# Reading a minibinder interface on a starfish methyltransferase-like protein

The target is a juvenile hormone acid O-methyltransferase-like protein from the starfish Acanthaster planci.

Target sequence: MIAVARQSKAASNITYLIGDARDVGDNPDWKGKFDKVVSFFVLHWIPFADQPRTLKGIVRCLKPGGEGLVIVDKDNEGLELPTAANLYVKNHEKWGEFVKGYESPVYMWNQSIPDTVQLLKTFGCSSATCEIKTKELRMSEVQTKLFLRTSLGEMPLIPAVEHEAFLDDLWQWAVSHYQTKAPERGYICLLIESVVIHFRK

Our starting point is an 80-residue minibinder: MRKSEDDFLMDAFDEFMENDEDDDPFDFSVGLVRIKFEDPDSDDDDDEDYIERDFMFIAPRRPDKEFVREEFTKFLRRRR

Here is the predicted structure of the unmutated complex.
């Protein structure tokens, strides 16, 4: 279930709404209504089975000749820090016992560029492009632990008294897993991949 | 000079992206924007000769704002 909290801001030309992104294409007031629709980092929160329907719904909201932009996190062969950490924790002799049954709510985009373009054409787009954008991210021990503490869904399952030891272990694992260039500096280097999809209906 | 369509959309984007955050990773906002601008092809002096455009933004509360802004700028500048 996806819930959107409506917030009132002093914004005279923006109307904020509550809704499930999977259902945007089902609103009769929005069908064929928009000149442009953009979606930023939404689809990877949507289960794989619902991702095509969500993208189709976005296309359905466009007027003929309308344009869309979708940006979504890409599966980089499991090398994403949260994904790799989930796997490490699950298989860990000690930590694994606490996180049995945990399932990540993240569904990184896993379709190829040609398949992504074809999917949009199947949904009625006259043209589509799909690009992969790669960003290098350099993270210190402090930054890495803060990211993991705030981003890992497993954290609440680990006893609070163990959190510092857990994060220390995760840091040591990350140093080994990502093979820092300057270990005396205490940084890891990550590649973050995103998919940027442009289409015209 | 009057604002262009792209200028209005960048203002709406910047305002949408500054919306307050919710800590729930499943939270996202839908923003609907209607802009009006003078028809650049109009030859007459009609005071009501405006074009309306409708836009929809869908984003979580905490996207990478600089990356998204760069890609949105490129998206607006595509001419086809």
């Amino acid at each position: 279930m996806i819930a959107v909290a409506r917030q009132s801001k002093a914004a005279s030309n923006i109307t904020y709404l509550i809704g499930d992104a999977r259902d945007v294409g089902d609103n009769p007031d929005w069908k064929g209504k928009f000149d442009k629709v953009v979606s930023f980092f939404v689809l990877h929160w949507i289960p794989f089975a619902d991702q095509p329907r969500t993208l189709k719904g976005i296309v359905r909201c466009l007027k003929p000749g309308g344009e869309g932009l979708v940006i979504v996190d890409k599966d980089n062969e499991g090398l994403e820090l949260p994904t790799a950490a989930n796997l490490y924790v699950k298989n860990h002799e000690k930590w694994g016992e606490f996180v049995k049954g945990y399932e990540s709510p993240v569904y990184m985009w896993n379709q190829s560029i040609p398949d992504t373009v074809q999917l949009l054409k199947t949904f009625g787009c006259s043209s589509a492009t799909c690009e992969i954008k790669t960003k290098e991210l350099r993270m210190s021990e402090v930054q890495t632990k803060l990211f993991l503490r705030t981003s890992l869904g497993e954290m609440p399952l680990i006893p609070a008294v163990e959190h510092e030891a857990f994060l220390d272990d995760l840091w040591q694992w990350a140093v080994s897993h990502y093979q820092t260039k300057a270990p005396e500096r205490g940084y890891i280097c990550l590649l973050i991949e995103s998919v940027v999809i442009h289409f015209r209906k | 000079m009057r604002k262009s369509e792209d200028d209005f959309l960048m203002d709406a984007f910047d305002e949408f992206m500054e919306n307050d955050e919710d800590d729930d990773p499943f939270d996202f906002s839908v923003g609907l924007v209607r802009i009006k601008f003078e028809d650049p092809d109009s030859d007459d002096d009609d005071d009501e000769d405006y074009i309306e455009r409708d836009f929809m933004f869908i984003a979580p509360r905490r996207p990478d704002k600089e990356f998204v802004r760069e890609e949105f700028t490129k998206f607006l500048r595509r001419r086809r």

The site centers on two stretches of the target, T15 to L17 and D35 to F40. The binder's two strands pair with them through backbone hydrogen bonds, while its helices lie against nearby side chains. All structures and binding effects here are computed predictions, not measurements.

Each trial mutates the running best, initially the starting design. Mutated positions are the binder's, and the residues they touch are the target's.

## 1. S29->Y

S29, in the first strand, only grazes V4. Does S29->Y make the association less stable? No, predicted stability is about the same. The tyrosine rests on I18 and binder F28 gains a backbone hydrogen bond with G19, but these contacts bring no clear benefit, and the mutation is dropped.

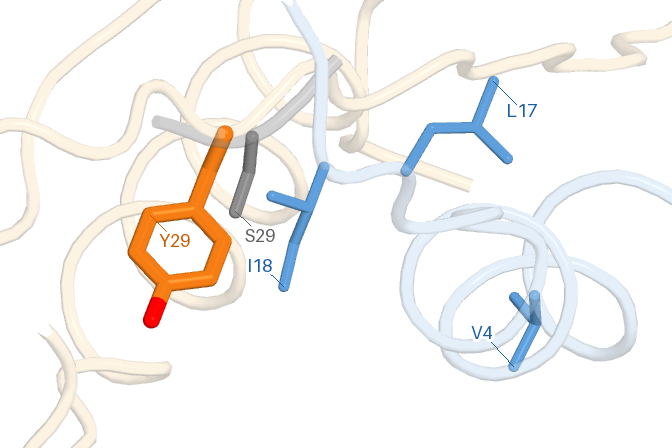
S29->Y near V4, L17 and I18, with the old side chain gray, the new one orange and target residues blue. Throughout, dashed lines are the polar contacts of just the one model drawn; the text counts only contacts that most of the models share.

## 2. N19->Q

Loop residue N19 lies against Y16. Could N19->Q give the binder a tighter hold? No, the modelled hold stays similar. The longer amide meets the same tyrosine, so we keep N19.

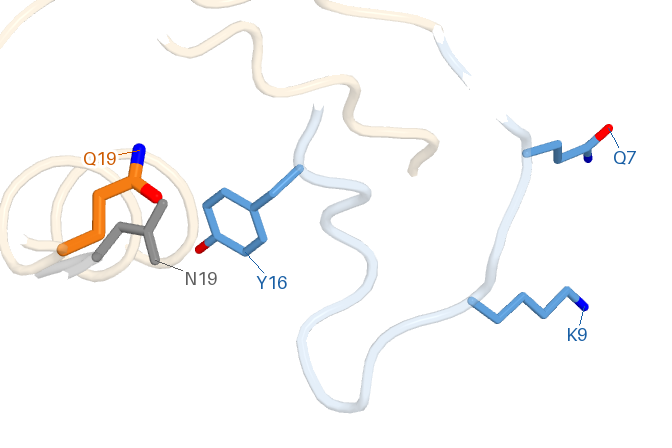
N19->Q beside target Q7, K9 and Y16.

## 3. N19->Y

What happens to binding if N19->Y puts a ring at that same contact with Y16? Nothing really; it is predicted to be roughly unchanged. Tyrosine also touches Y16, suggesting that this spot cares little whether it gets an amide or a ring. N19 stays.

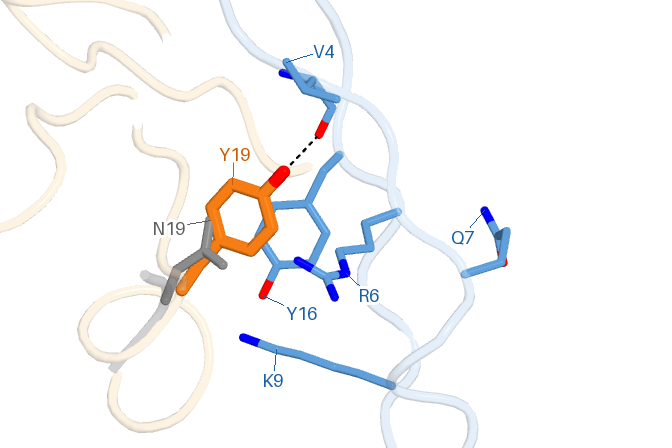
N19->Y with target V4, R6, Q7, K9 and Y16.

## 4. E15->N/V68->T

E15, in the first helix, touches I14, while V68, in the second, meets F40 and F41. How would you describe the impact of E15->N/V68->T on binding? Negligible, the prediction suggests. N15 contacts A11 and hydrogen-bonds through its backbone to Y16, while T68 retains only F40. Gains and losses may cancel, and neither mutation is kept.

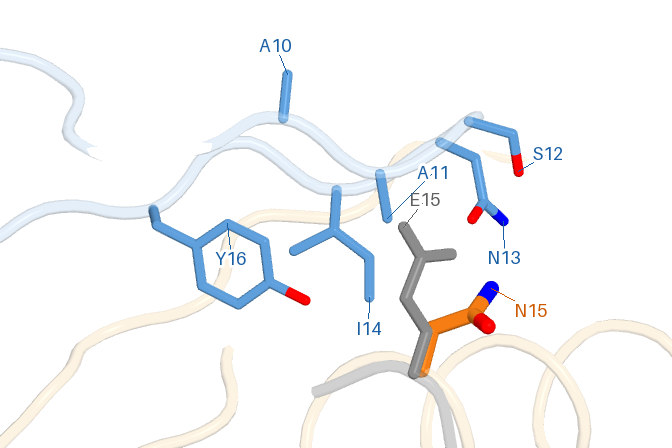
E15->N among target residues A10 to I14 and Y16.

## 5. R78->K

R78, near the binder's end, leans on H198 and hydrogen-bonds to it. Does R78->K destabilize the complex? No, computed stability barely moves. Lysine keeps the contact without the hydrogen bond, and binder R79 reaches E67. That bond looks dispensable, though we stay with arginine.

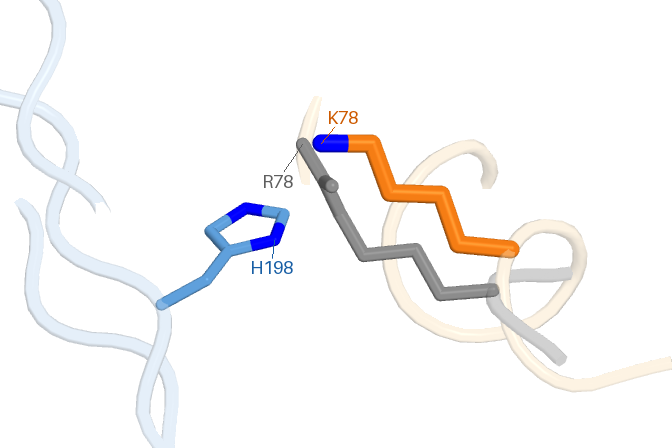
R78->K next to target H198.

## 6. P25->D/D27->E

In the loop before the first strand, P25 rests on W45 and D27 brushes V4. Could P25->D/D27->E tighten the hold? No, the expected hold is much the same. D25 finds no lasting partner and E27 only skims I18, so the proline's contact probably matters little. The pair is set aside.

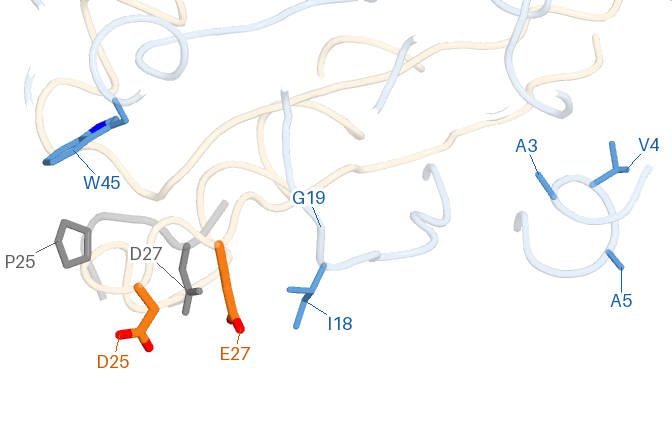
P25->D/D27->E with target A3, V4, A5, I18, G19 and W45.

## 7. P25->W

What happens if P25->W replaces the proline on W45 with a large aromatic? Predicted binding stays roughly level. The tryptophan never settles on the target, binder F26 loses W45, and binder D54 gains a backbone bond with K36. Bulk alone apparently buys nothing here, so P25 remains.

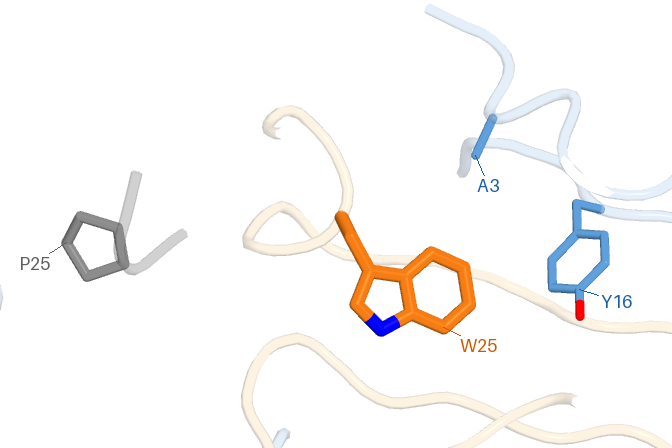
P25->W with target A3 and Y16, the old binder overlaid on the new pose.

## 8. V30->F/V68->A

V30, in the first strand, makes a backbone hydrogen bond with L17, and V68 touches F40 and F41. What is the impact of V30->F/V68->A on binding? Positive, according to the prediction, and this becomes the running best.

F30 keeps the backbone bond and spreads across L17, I18, G19, A21, V24 and W30, while A68 retains F40. Elsewhere, binder E15 hydrogen-bonds to Y16, M17 reaches F40 and D27 meets I18. A ring covering a hydrophobic patch that valine left unused is a plausible explanation, but the mutations come together, so neither can take the credit.

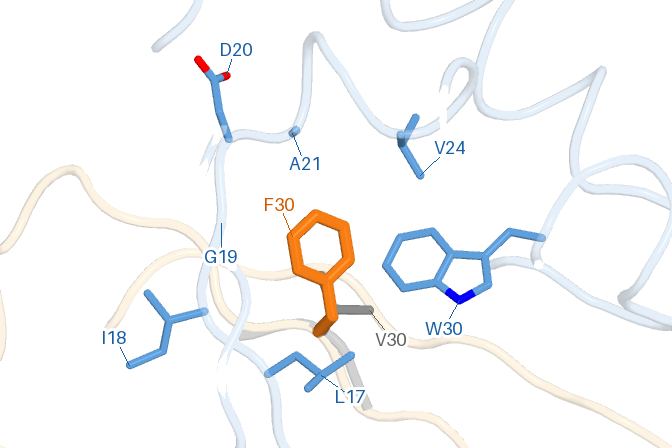
V30->F among target L17 to A21, V24 and W30.

## 9. R34->E

R34, in the first strand, sits near the similarly positive K33. Does R34->E make the association less stable? No, modelled stability is about the same. Glutamate removes the like-charge pairing but only brushes N13. Water may already screen the repulsion, and R34 stays.

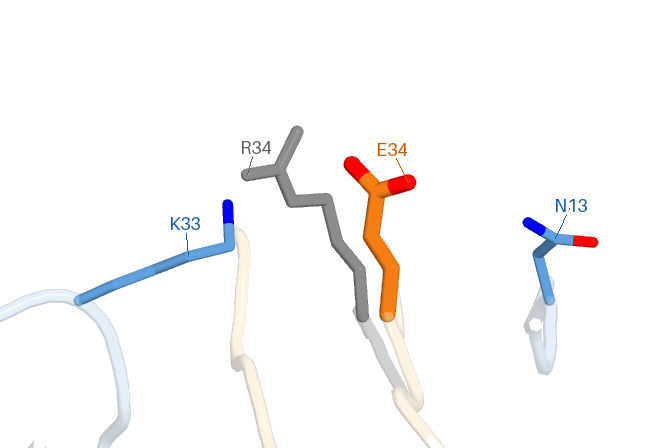
R34->E near target N13 and K33.

## 10. R78->Q

In the running best, R78 lies against H198. Could R78->Q strengthen the grip? No, the predicted grip is similar. Glutamine hydrogen-bonds to H198, so this position seems to accept long polar side chains with or without charge. We keep arginine.

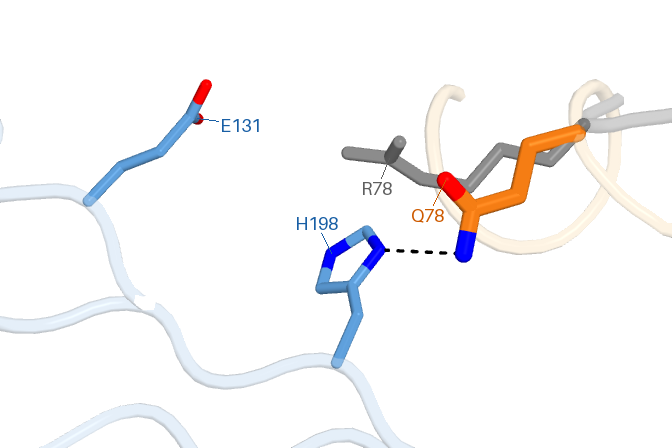
R78->Q with target E131 and H198.

## 11. L32->E/D54->P

L32, in the first strand, pairs its backbone with T15 and nestles against L17, W30 and F34. D54, in the second, touches F34 and hydrogen-bonds with D35 despite their matching charges. What happens if we go with L32->E/D54->P? Predicted binding gets weaker, and the pair is discarded.

The complex has no reliable modelled arrangement, so new contacts cannot be read. Glutamate may be costly beside hydrophobic residues, and proline lacks the backbone NH used in strand pairing. Either or both could be responsible.

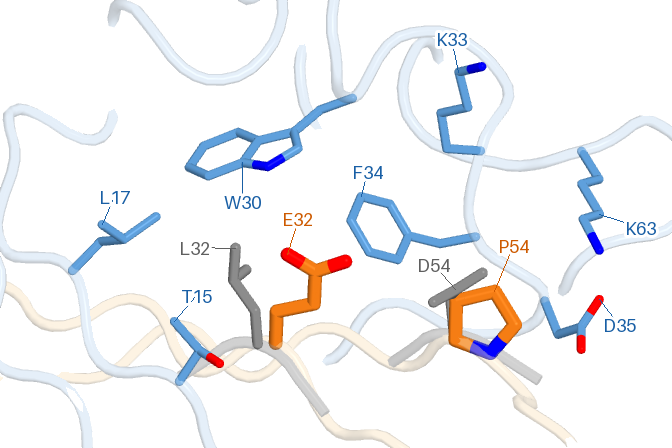
L32->E/D54->P with target T15, L17, W30, K33, F34, D35 and K63.

## 12. E21->K

Loop residue E21 has no regular partner on the target. How much does E21->K affect binding? Negligibly, by the computation. Lysine finds no partner either, which probably explains why reversing the charge does so little. It is not carried forward.

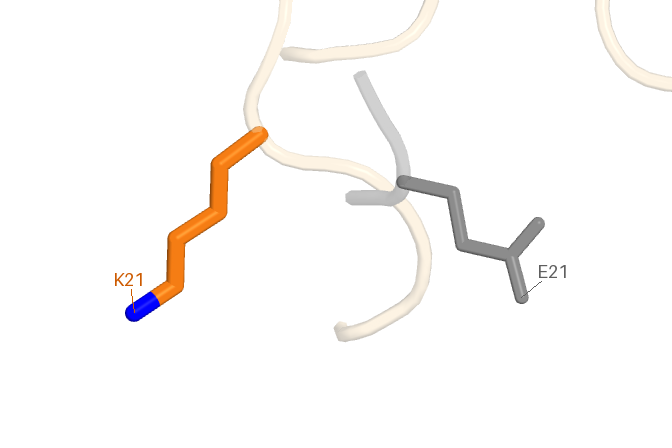
E21->K, with the old binder overlaid on the new pose and no target residue close enough to draw.

## 13. P60->R

P60 ends the second strand, against F41. Does P60->R make the association less stable? No, it is predicted to become far more stable, giving a new running best.

R60 forms a backbone hydrogen bond with F40, lies along W45 and hydrogen-bonds to the backbone of T150. Binder M17 and R62 gain contact with F41, although N19, D27 and F28 lose contacts with Y16, I18 and G19, respectively. Replacing proline likely frees a backbone NH to extend the strand pairing, while arginine's long chain can cover an aromatic ring and still reach a polar partner.

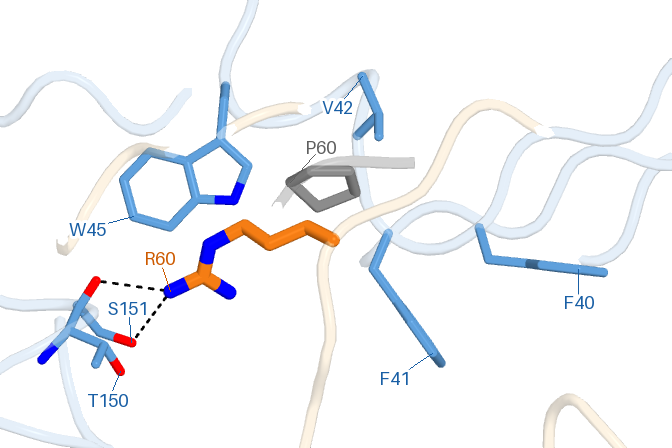
P60->R among target F40, F41, V42, W45, T150 and S151.

## 14. F28->I

F28, in the first strand, now rests on W45. Could F28->I give a tighter hold? No, the computed hold stays similar. Isoleucine sits against A21 and V42 instead, perhaps trading one hydrophobic contact for an equivalent one. F28 is retained.

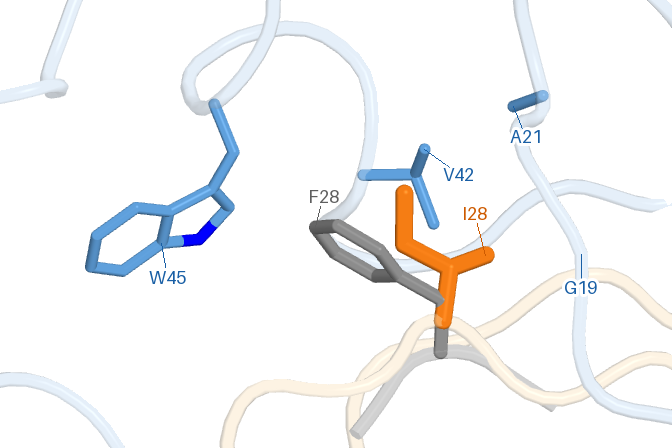
F28->I with target G19, A21, V42 and W45.

## 15. D54->Q/K74->D

D54 touches F34 and bonds through its backbone with D35, while K74, in the second helix, sits near the positive K133. What does D54->Q/K74->D do to binding? Very little, in the prediction.

Q54 preserves the old contacts, and D74 finds no stable partner. The binder shifts, gaining contacts around I18 to D20 but losing others, including the bond from its R60 to T150. Removing the like charge beside K133 brings no evident net reward, and neither mutation is adopted.

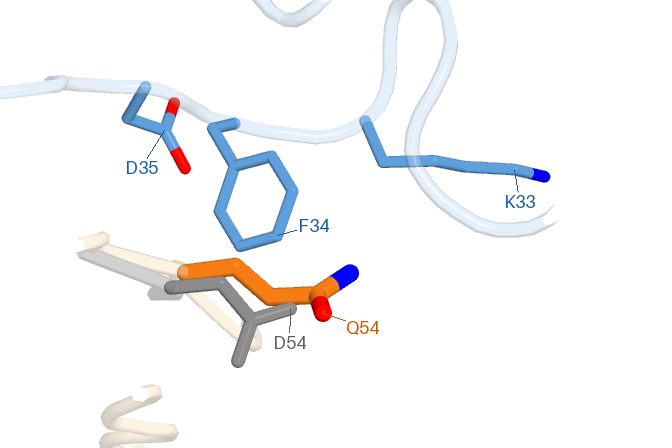
D54->Q beside target K33, F34 and D35.

## 16. L32->A

L32 pairs with T15 and touches L17 and F34. How would you describe the impact of L32->A? Most likely negligible, going by the model. Alanine keeps those contacts, and binder F30 picks up I18. Leucine stays, but its bulk seems unnecessary, so lost size alone is unlikely to explain trial 11.

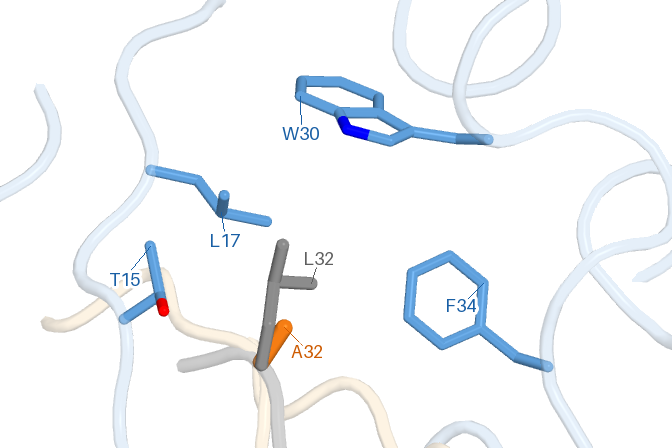
L32->A with target T15, L17, W30 and F34.

## 17. F16->M

F16, in the first helix, lies against Y16. Does F16->M destabilize the association? No, it is predicted to become more stable, and the mutation is kept.

M16 touches both I14 and Y16. Further away, binder F26 gains F147 and F67 gains F41, while P63 loses F147. Flexible methionine may fit this surface better than a rigid ring, though the distant adjustments could also contribute.

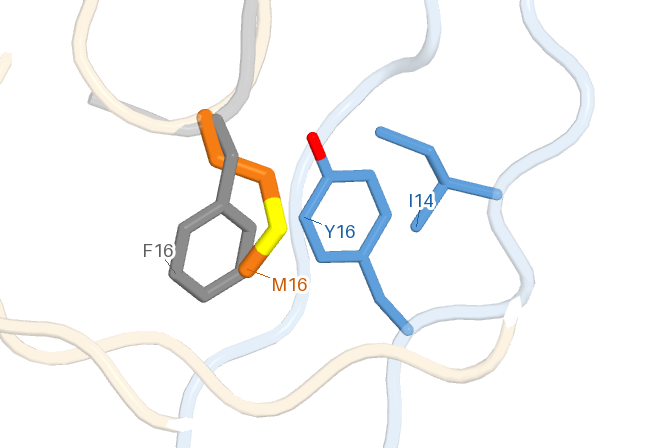
F16->M against target I14 and Y16.

## What this target wants

The best design overall carries F16->M/V30->F/P60->R/V68->A and is predicted to bind far better than the start, with a confidently modelled interface.

Final sequence: MRKSEDDFLMDAFDEMMENDEDDDPFDFSFGLVRIKFEDPDSDDDDDEDYIERDFMFIARRRPDKEFAREEFTKFLRRRR

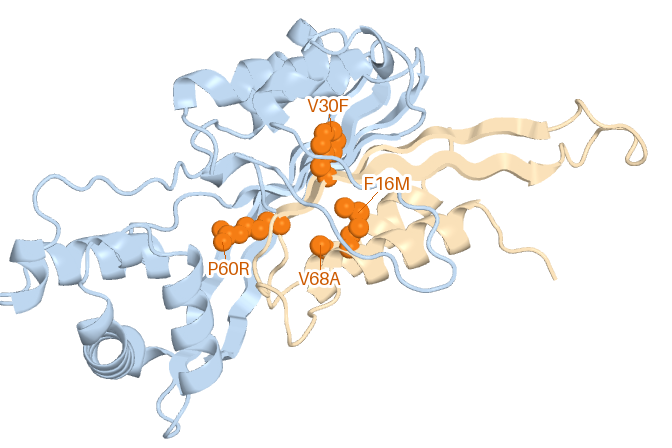
The whole final complex, with the target pale blue, the binder pale orange and the changed side chains as orange spheres.

The predictions favor intact strand pairing: binder positions 30 and 32 with target L17 and T15, and binder positions 54 to 60 with target D35 to F40. Arginine in place of proline at 60 gives the largest predicted gain, covering target F41 and W45 and, in the final model, hydrogen-bonding to S151.

Around that backbone, the models favor hydrophobic side chains. Methionine suits position 16, against target I14 and Y16. Phenylalanine at 30 covers target L17, V24 and W30, though its benefit is seen only alongside alanine at 68. Binder M56, I58, F67, F72 and F75 also make broad nonpolar contacts, but are never varied.

Positions 28 and 32 tolerate smaller nonpolar residues, and the substitutions tried at 19, 21, 25, 27, 29, 34, 74 and 78 make little predicted difference. What the predictions advise against is combining a negative charge at 32 with proline at 54, where the binder's strands meet the target.